The starting design was a helical minibinder of 66 residues that lay with its second and third helices against a START domain-containing protein from Gammaproteobacteria.

Target sequence: MTAAWPRAILLLLSLCTDFAAAEPWQALTSPDPAVRLWVMKSVTKEVATQTPPHDPRPHDPSPYDIVRAETEINAPILPLLALLQDAGRQREWLPFTQDVRVVAQPAPHQTLVQFRTVTRWPFRPRDAITLFDVMQLSAAELRIEMENQPDALPEEPGYLRIRQAEGHWLLSALDHCRTRVRYQSGSRWGGVIPQWLVNNSNRDLAVEALLNLSQWAQHHHREYEGNNDLYPQITAHRHCR

Starting binder: MTEKEILDKLYELFSKSPNQEQYPKLYDEIMSMLRKAKKSGEISEEEYKKRVQDMFNMFLEFLKEE

A model of the two together, with the target as the first chain:
């Protein structure tokens, strides 16, 4: 076998190696079978600061792990979107949340939100200023970008401002009653908290948030059954019978 | 498990991990224990949240000592 292998087999192995190197996501064993879980591990690069500012790098390393979690939720896509947008009730399902406030609505599909966390003394609670930007990707898919905007508000006494964060939601209608939800996020919390603890906490929070959201939305999505005129082509997914 | 039993177990696990390089694995071990206790009904959702916060604070306390 070994001496008879042609050079074409070696070329195929090289192509397979290149293909494997292009898959940055690592599947994780999830603590709950209802939630699928992946991570993209952070990579430190000393050369990143030498890159010209106008030279895009689609795979530039992140200063933090990026978690991806996915589940199916028994709620129609538009009620679920409206439920996610209800800042006043987000702390009912979002762990470690003291407060969620709408700061501004720059456009009908955009909401600037301040999140404030709970933390035990003597560690400072954090706040984050996030622009939520909703985009329709198709007749059955919505994407919610979460853009960190740490300078949109003055820093608040008693809170440590989160300055590096990213993420998005992807909502995919499966039928009139069910939505596939993918949540993706990564951040640095600043201060004396080591990044491995932030990374592990964000991973666990993603799973807990999706599980809590699934239960909350199953019981509450009908409270959000109304027209959402911004997404007219998703009319078939407004109600669950 | 009672609150005292959970806290005693947390301290036991921390005592077996003498350096910070093992803390990420210890974190996962503790979370697995707490999730199992919640799923079995040994602790409530509120008690689970409190113990997760206690674990977080204990890591920060030990990290400050180094």
């Amino acid at each position: 076998m070994t001496a008879a292998w042609p050079r074409a087999i070696l070329l195929l192995l090289s192509l397979c190696t290149d293909f494997a190197a292009a898959e940055p996501w690592q599947a994780l064993t999830s603590p709950d079978p209802a939630v699928r879980l992946w991570v993209m591990k952070s990579v430190t690069k000393e050369v990143a600061t030498q890159t010209p500012p106008h030279d895009p790098r689609p795979h530039d390393p992140s200063p933090y792990d990026i978690v991806r979690a996915e589940t199916e939720i028994n709620a129609p896509i538009l009620p679920l979107l409206a439920l996610l947008q209800d800042a006043g009730r987000q702390r009912e399902w979002l762990p470690f949340t003291q407060d969620v406030r709408v700061v501004a609505q720059p456009a009908p599909h955009q909401t600037l939100v301040q999140f404030r966390t709970v933390t035990r003394w003597p560690f400072r609670p954090r706040d984050a200023i996030t622009l939520f930007d909703v985009m329709q990707l198709s007749a059955a898919e919505l994407r919610i970008e979460m853009e960190n905007q740490p300078d949109a508000l003055p820093e608040e006494p008693g809170y440590l401002r989160i300055r590096q964060a990213e993420g998005h939601w992807l909502l995919s209608a499966l039928d009139h009653c069910r939505t596939r939800v993918r949540y993706q996020s990564g951040s640095r919390w600043g201060g004396v908290i080591p990044q491995w603890l932030v990374n592990n906490s964000n991973r666990d929070l993603a799973v807990e948030a999706l599980l809590n959201l699934s239960q909350w939305a199953q019981h509450h999505h009908r409270e959000y059954e109304g027209n959402n005129d911004l997404y007219p082509q998703i009319t078939a997914h407004r109600h669950c019978r | 498990m009672t609150e005292k039993e959970i806290l005693d177990k947390l301290y036991e696990l921390f005592s077996k991990s003498p350096n910070q390089e093992q803390y990420p694995k210890l974190y996962d071990e503790i979370m697995s224990m707490l999730r199992k206790a919640k799923k079995s009904g040994e602790i409530s959702e509120e008690e689970y949240k409190k113990r997760v916060q206690d674990m977080f604070n204990m890591f920060l306390e030990f990290l400050k000592e180094e």

Every structure and outcome described here was computed, and none was confirmed by experiment.

On binder helix 2, Y23, P24 and Y27 gathered around the target's W196, while D28 and R35 formed salt bridges with the target's R203 and D204, respectively. From helix 3, F56, F59, L60 and L63 covered a hydrophobic patch made of the target's F123, W189, I193, P194, W196 and L197. Binder Q53 and N57 rested against target R120, and binder Y48 hydrogen-bonded to target E208.

In round 1 the binder was edited by M31->A + F59->A and was predicted to bind far less strongly than the starting design. Binder M31 had leaned on target D204 and F59 on target W196, and the variant could not be placed reliably. Shortening both side chains probably removed important packing, though the loss could not be assigned to either alone.

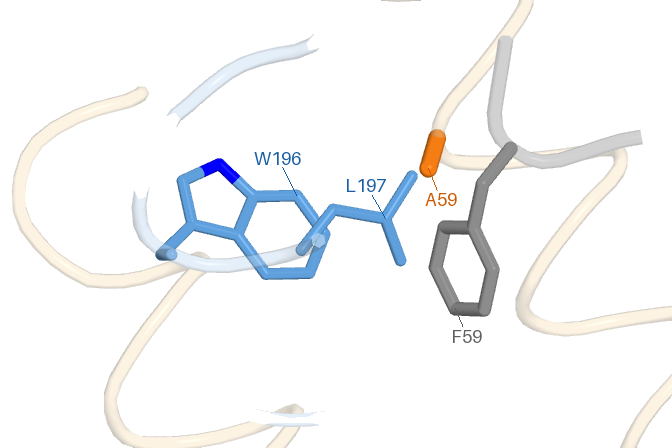
F59->A beside target W196 and L197, with the old side chain in gray, the new one in orange and target residues in blue. Throughout, dashed lines are the polar contacts of just the one model drawn; the text follows the consensus of the predictions, so the two can differ.

Round 2 tried D28->Q + L63->W on the starting design: a probable wash for predicted binding. Binder position 28 traded its salt bridge with target R203 for a hydrogen bond to N200, while W63 kept the leucine's contact with target P194 and also reached W196. A gain may have offset a loss, or both changes may have mattered little. Neither was kept.

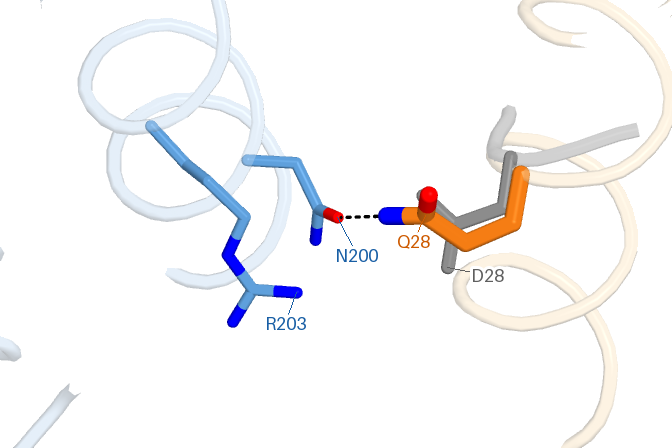
D28->Q with target N200 and R203.

P24->A, in round 3, was worth a look because it impaired predicted binding relative to the starting design. Alanine still touched target W196, as proline had, but its neighbors adjusted. Binder Q20 reached W196, D28 gained a hydrogen bond to target N200, and Y27 gained one to target S201 while losing its packing against D204. Proline's rigid ring may have helped set the geometry of this end of helix 2.

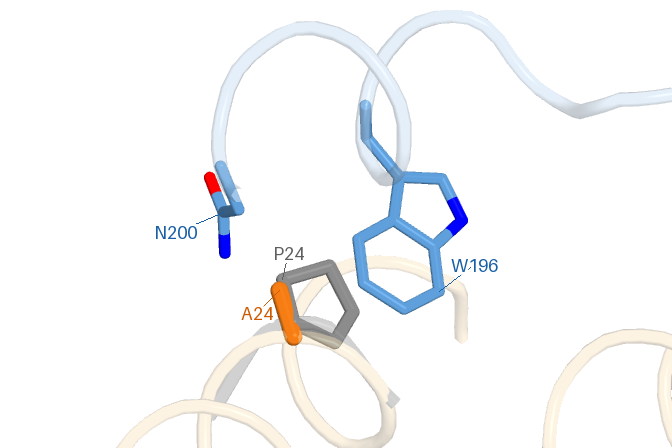
P24->A with target W196 and N200.

When F56->M was made in round 4, predicted binding stayed put, and the starting design was retained. The phenylalanine had sat against target W189, I193 and L197, whereas methionine met W121 and L197 in a shifted pose. Binder L60 lost target L197, and Y48 left target E208, which now lay near the like charge of binder E45. A flexible hydrophobic side chain apparently allowed a different but comparable fit.

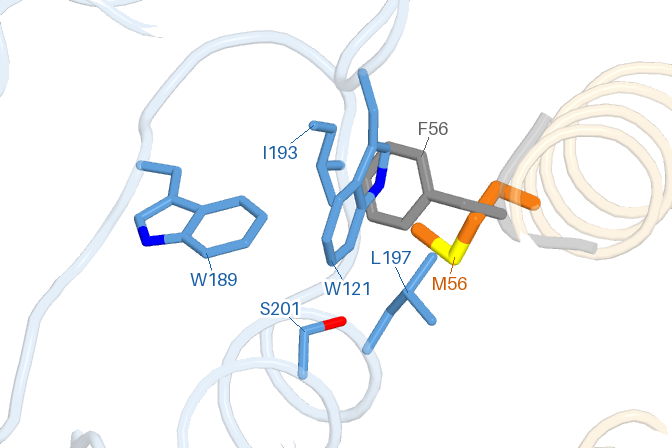
F56->M among target W121, W189, I193, L197 and S201.

Modelled binding after D54->K, in round 5, was worse than that of the best design so far, still the starting one. Neither side chain made a lasting contact with the target, so no direct interaction explained the result. Elsewhere, binder Y48 lost its hold on target E208 and binder E45 approached that acid, but the same changes had carried no net cost in round 4.

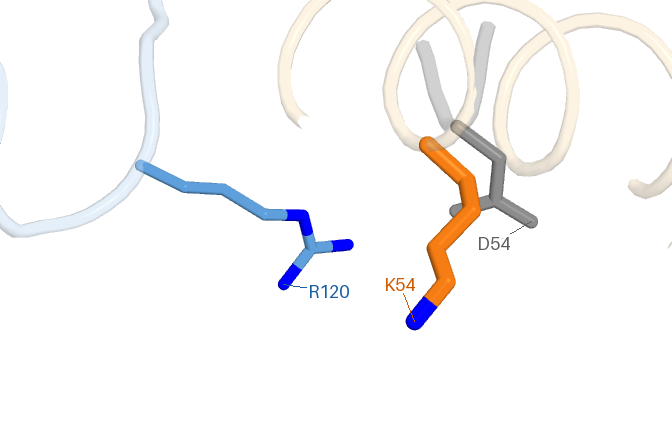
D54->K with target R120.

Edited by D28->E in round 6, the starting binder was expected to bind less strongly. Aspartate had paired with target R203, while glutamate found no steady partner, and binder Y48 also stopped packing against target E208. The charge was unchanged, which suggested that the longer side chain was poorly placed to make the salt bridge.

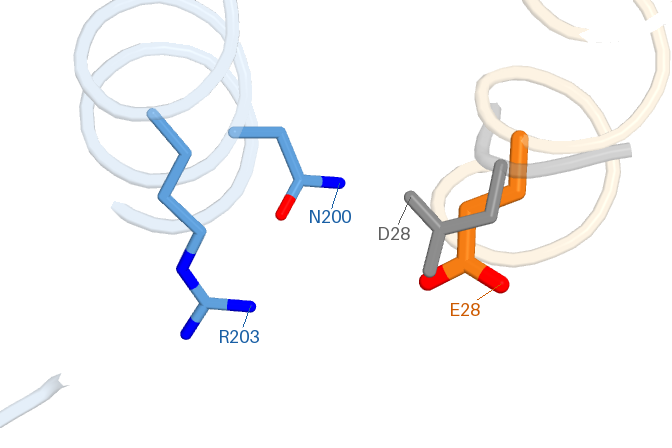
D28->E with target N200 and R203.

Round 7 put F56->R + L60->G into the starting design: a probable large impairment of predicted binding. Together these binder residues had covered target F123, W189, I193 and L197, and no dependable arrangement of the complex emerged without them. Arginine would bring a charge into a nonpolar patch, and glycine would remove packing and loosen the helix. Either or both could have been responsible.

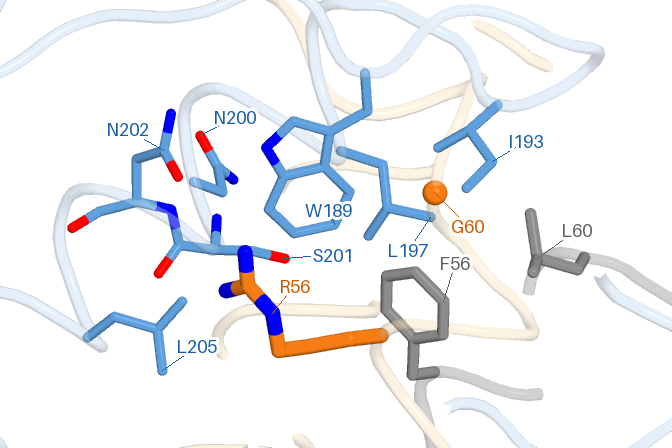
F56->R + L60->G laid onto the earlier design's pose, with target W189, I193, L197 and nearby residues.

Q53->L, in round 8, merited a look because it greatly improved predicted binding over the starting design. Glutamine had touched only target R120, and leucine extended that contact to F96 and T119. Binder K49 also met target F96 and F56 reached target F123, although L60 lost target L197 and binder R51 came near the like charge of R120. Leucine probably suited the aromatic surface of F96 better than a polar amide did. This became the best design so far.

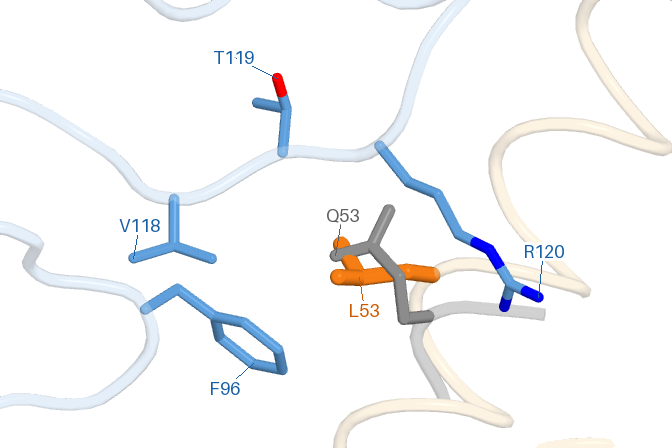
Q53->L with target F96, V118, T119 and R120.

With A37->Y + N57->V added in round 9, predicted binding went up again. Binder N57 had been hydrogen-bonding to the backbone of target R120 and W121, and valine instead nestled against R120 and P122. Position 37 had no regular target contact before or after. Binder K38 gained a salt bridge with target E208, and R51 no longer crowded target R120. Nonpolar packing on the target loop was a plausible cause, but neither replacement was tested alone. Both were carried forward with L53.

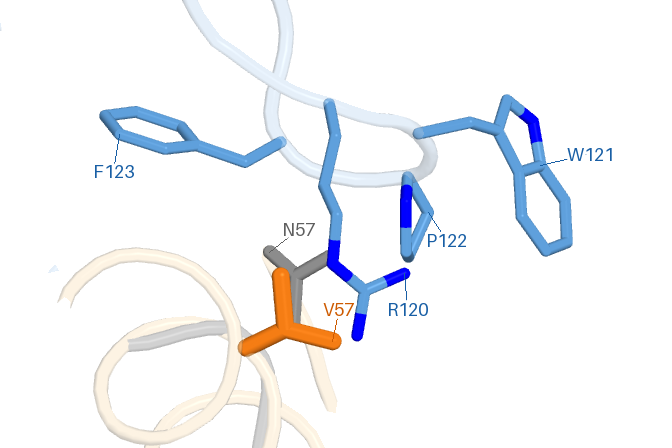
N57->V against target R120, W121, P122 and F123.

In round 10, computed binding after Y23->M + D54->A fell below that of the best design so far. Methionine kept the tyrosine's contact with target W196, but without an aromatic ring. Binder D54 had by now formed a salt bridge with target R120, which alanine could only rest against. Binder E3 picked up a bridge to R120, and target L197 exchanged binder F59 for L60. Losing the ring, the aspartate or both may have outweighed the new contacts.

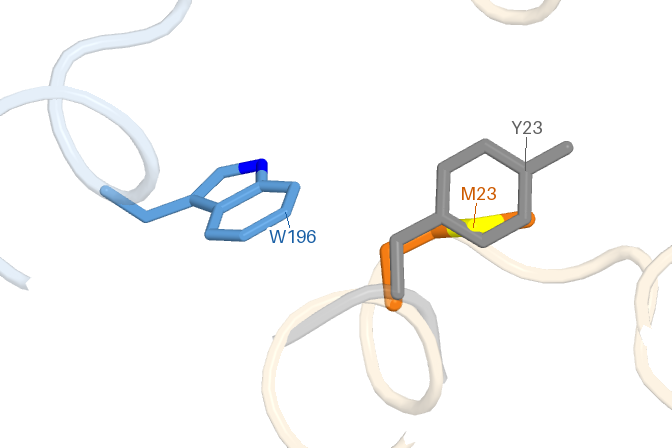
Y23->M beside target W196.

The binder edited by S32->D in round 11 was predicted to bind about as strongly as the round 9 design. Neither serine nor aspartate at this helix 2 position engaged the target consistently, so the added charge presumably had little to act on. Serine stayed.

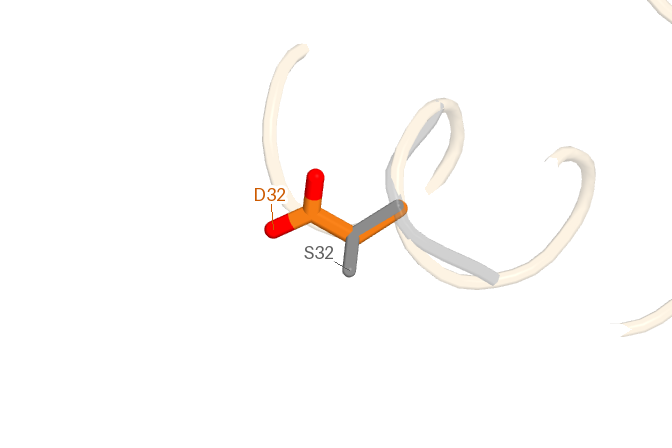
S32->D, with no target residue close enough to be drawn.

Round 12 brought Y48->G + F59->M: a probable severe impairment of modelled binding against the best design so far. Binder Y48 had both packed against and hydrogen-bonded to target E208, and F59 had covered target W196 and L197. The variant's position on the target was left uncertain. As in round 1, a large loss accompanied removal of the F59 ring, but glycine in helix 3 and the missing tyrosine were also plausible causes.

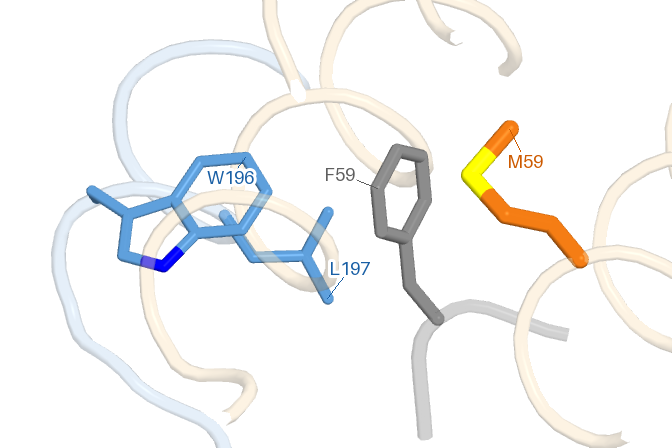
F59->M laid onto the earlier design's pose, with target W196 and L197.

D54->K + F56->W, in round 13, deserved a look because it weakened predicted binding relative to the best design so far. Lysine turned the salt bridge with target R120 into a meeting of positive charges. Tryptophan kept target F123 and found F96 and a hydrogen bond to S201, but gave up W189, I193 and L197. Binder K38 and Y48 both let go of target E208. Repulsion and the bulkier ring could each have contributed.

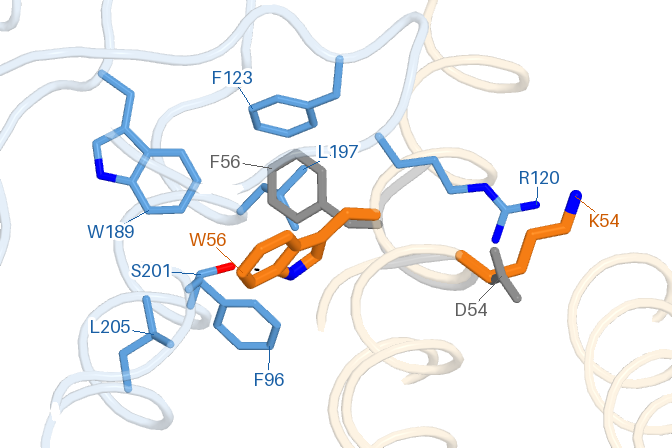
D54->K + F56->W with target F96, R120, F123, W189, L197, S201 and L205.

When K49->Q was made in round 14, expected binding stayed level with the best design so far. Lysine had lain against target F96. Glutamine did too, adding a contact with target P95 and a hydrogen bond to the F96 backbone. That bond may only have replaced one to water, and the replacement was not adopted.

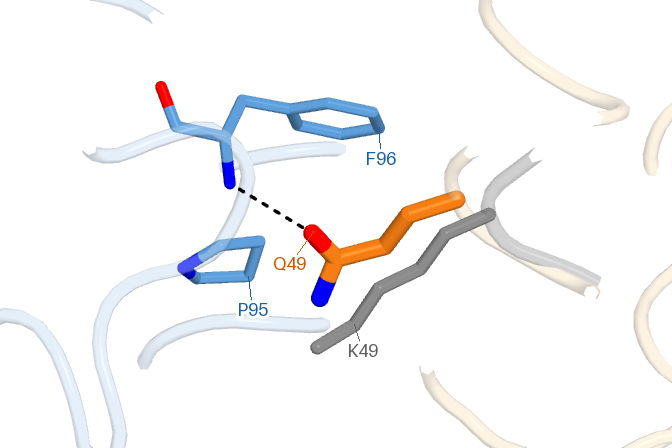
K49->Q with target P95 and F96.

Predicted binding after E66->I, in round 15, was on par with that of the best design so far, which was retained. The binder's terminal glutamate had paired with target R126, and isoleucine made no persistent contact. Target E208 lost both its bridge to binder K38 and its unfavorable closeness to binder E45. These charge interactions seemed to contribute little on balance.

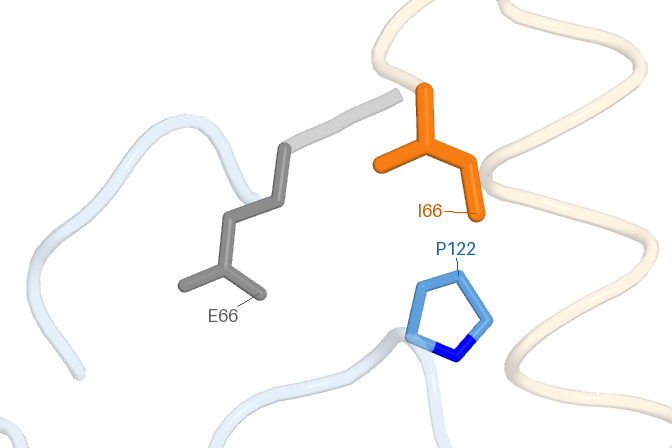
E66->I near target P122, with the old binder laid onto the new pose.

Edited by K38->Y in round 16, the binder was expected to hold the target about as strongly as the best design so far. The salt bridge to target E208 disappeared, and tyrosine found no lasting partner. Binder K39 hydrogen-bonded to the backbone of target P31, E65 and E66 touched target P194 and R124, respectively, and E45 was no longer near E208. These changes may have compensated, or the bridge may have been dispensable. Lysine was kept.

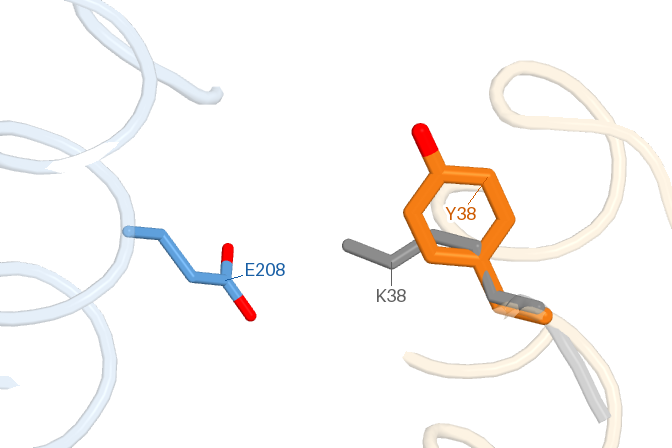
K38->Y with target E208.

The best design overall was that of round 9, carrying A37->Y + Q53->L + N57->V. Its interface was modelled with confidence, and its predicted binding was far better than that of the starting design.

Final binder: MTEKEILDKLYELFSKSPNQEQYPKLYDEIMSMLRKYKKSGEISEEEYKKRVLDMFVMFLEFLKEE

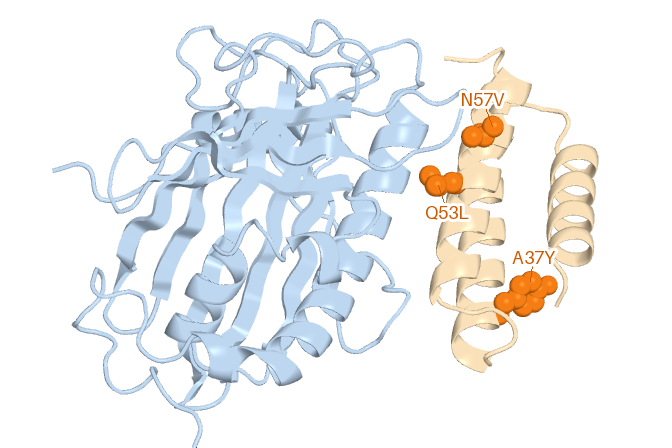
The whole final complex, with the target in pale blue, the binder in pale orange and the side chains that differ from the start as orange spheres.

Against this target, the predictions favored a broad hydrophobic face on binder helix 3. The clearest evidence was for leucine at 53, against target F96 and T119. Valine at 57, on target R120 and P122, was favored in combination with tyrosine at 37. Binder F56, F59 and L60 covered the patch formed by target F123, W189, I193, W196 and L197, with methionine tolerated at 56. On helix 2, the best design kept Y23, P24 and Y27 around target W196, and proline was preferred to alanine at 24.

Among the polar contacts, the predictions preferred aspartate to glutamate at binder 28, facing target R203, and were consistent with keeping D54 near target R120 and Y48 on target E208. Binder positions 32, 38, 49 and 66 each accepted the replacement tried, without benefit. The changes to avoid were lysine at 54 and, above all, the paired replacements that stripped large side chains from the interface or put a charge into its hydrophobic center.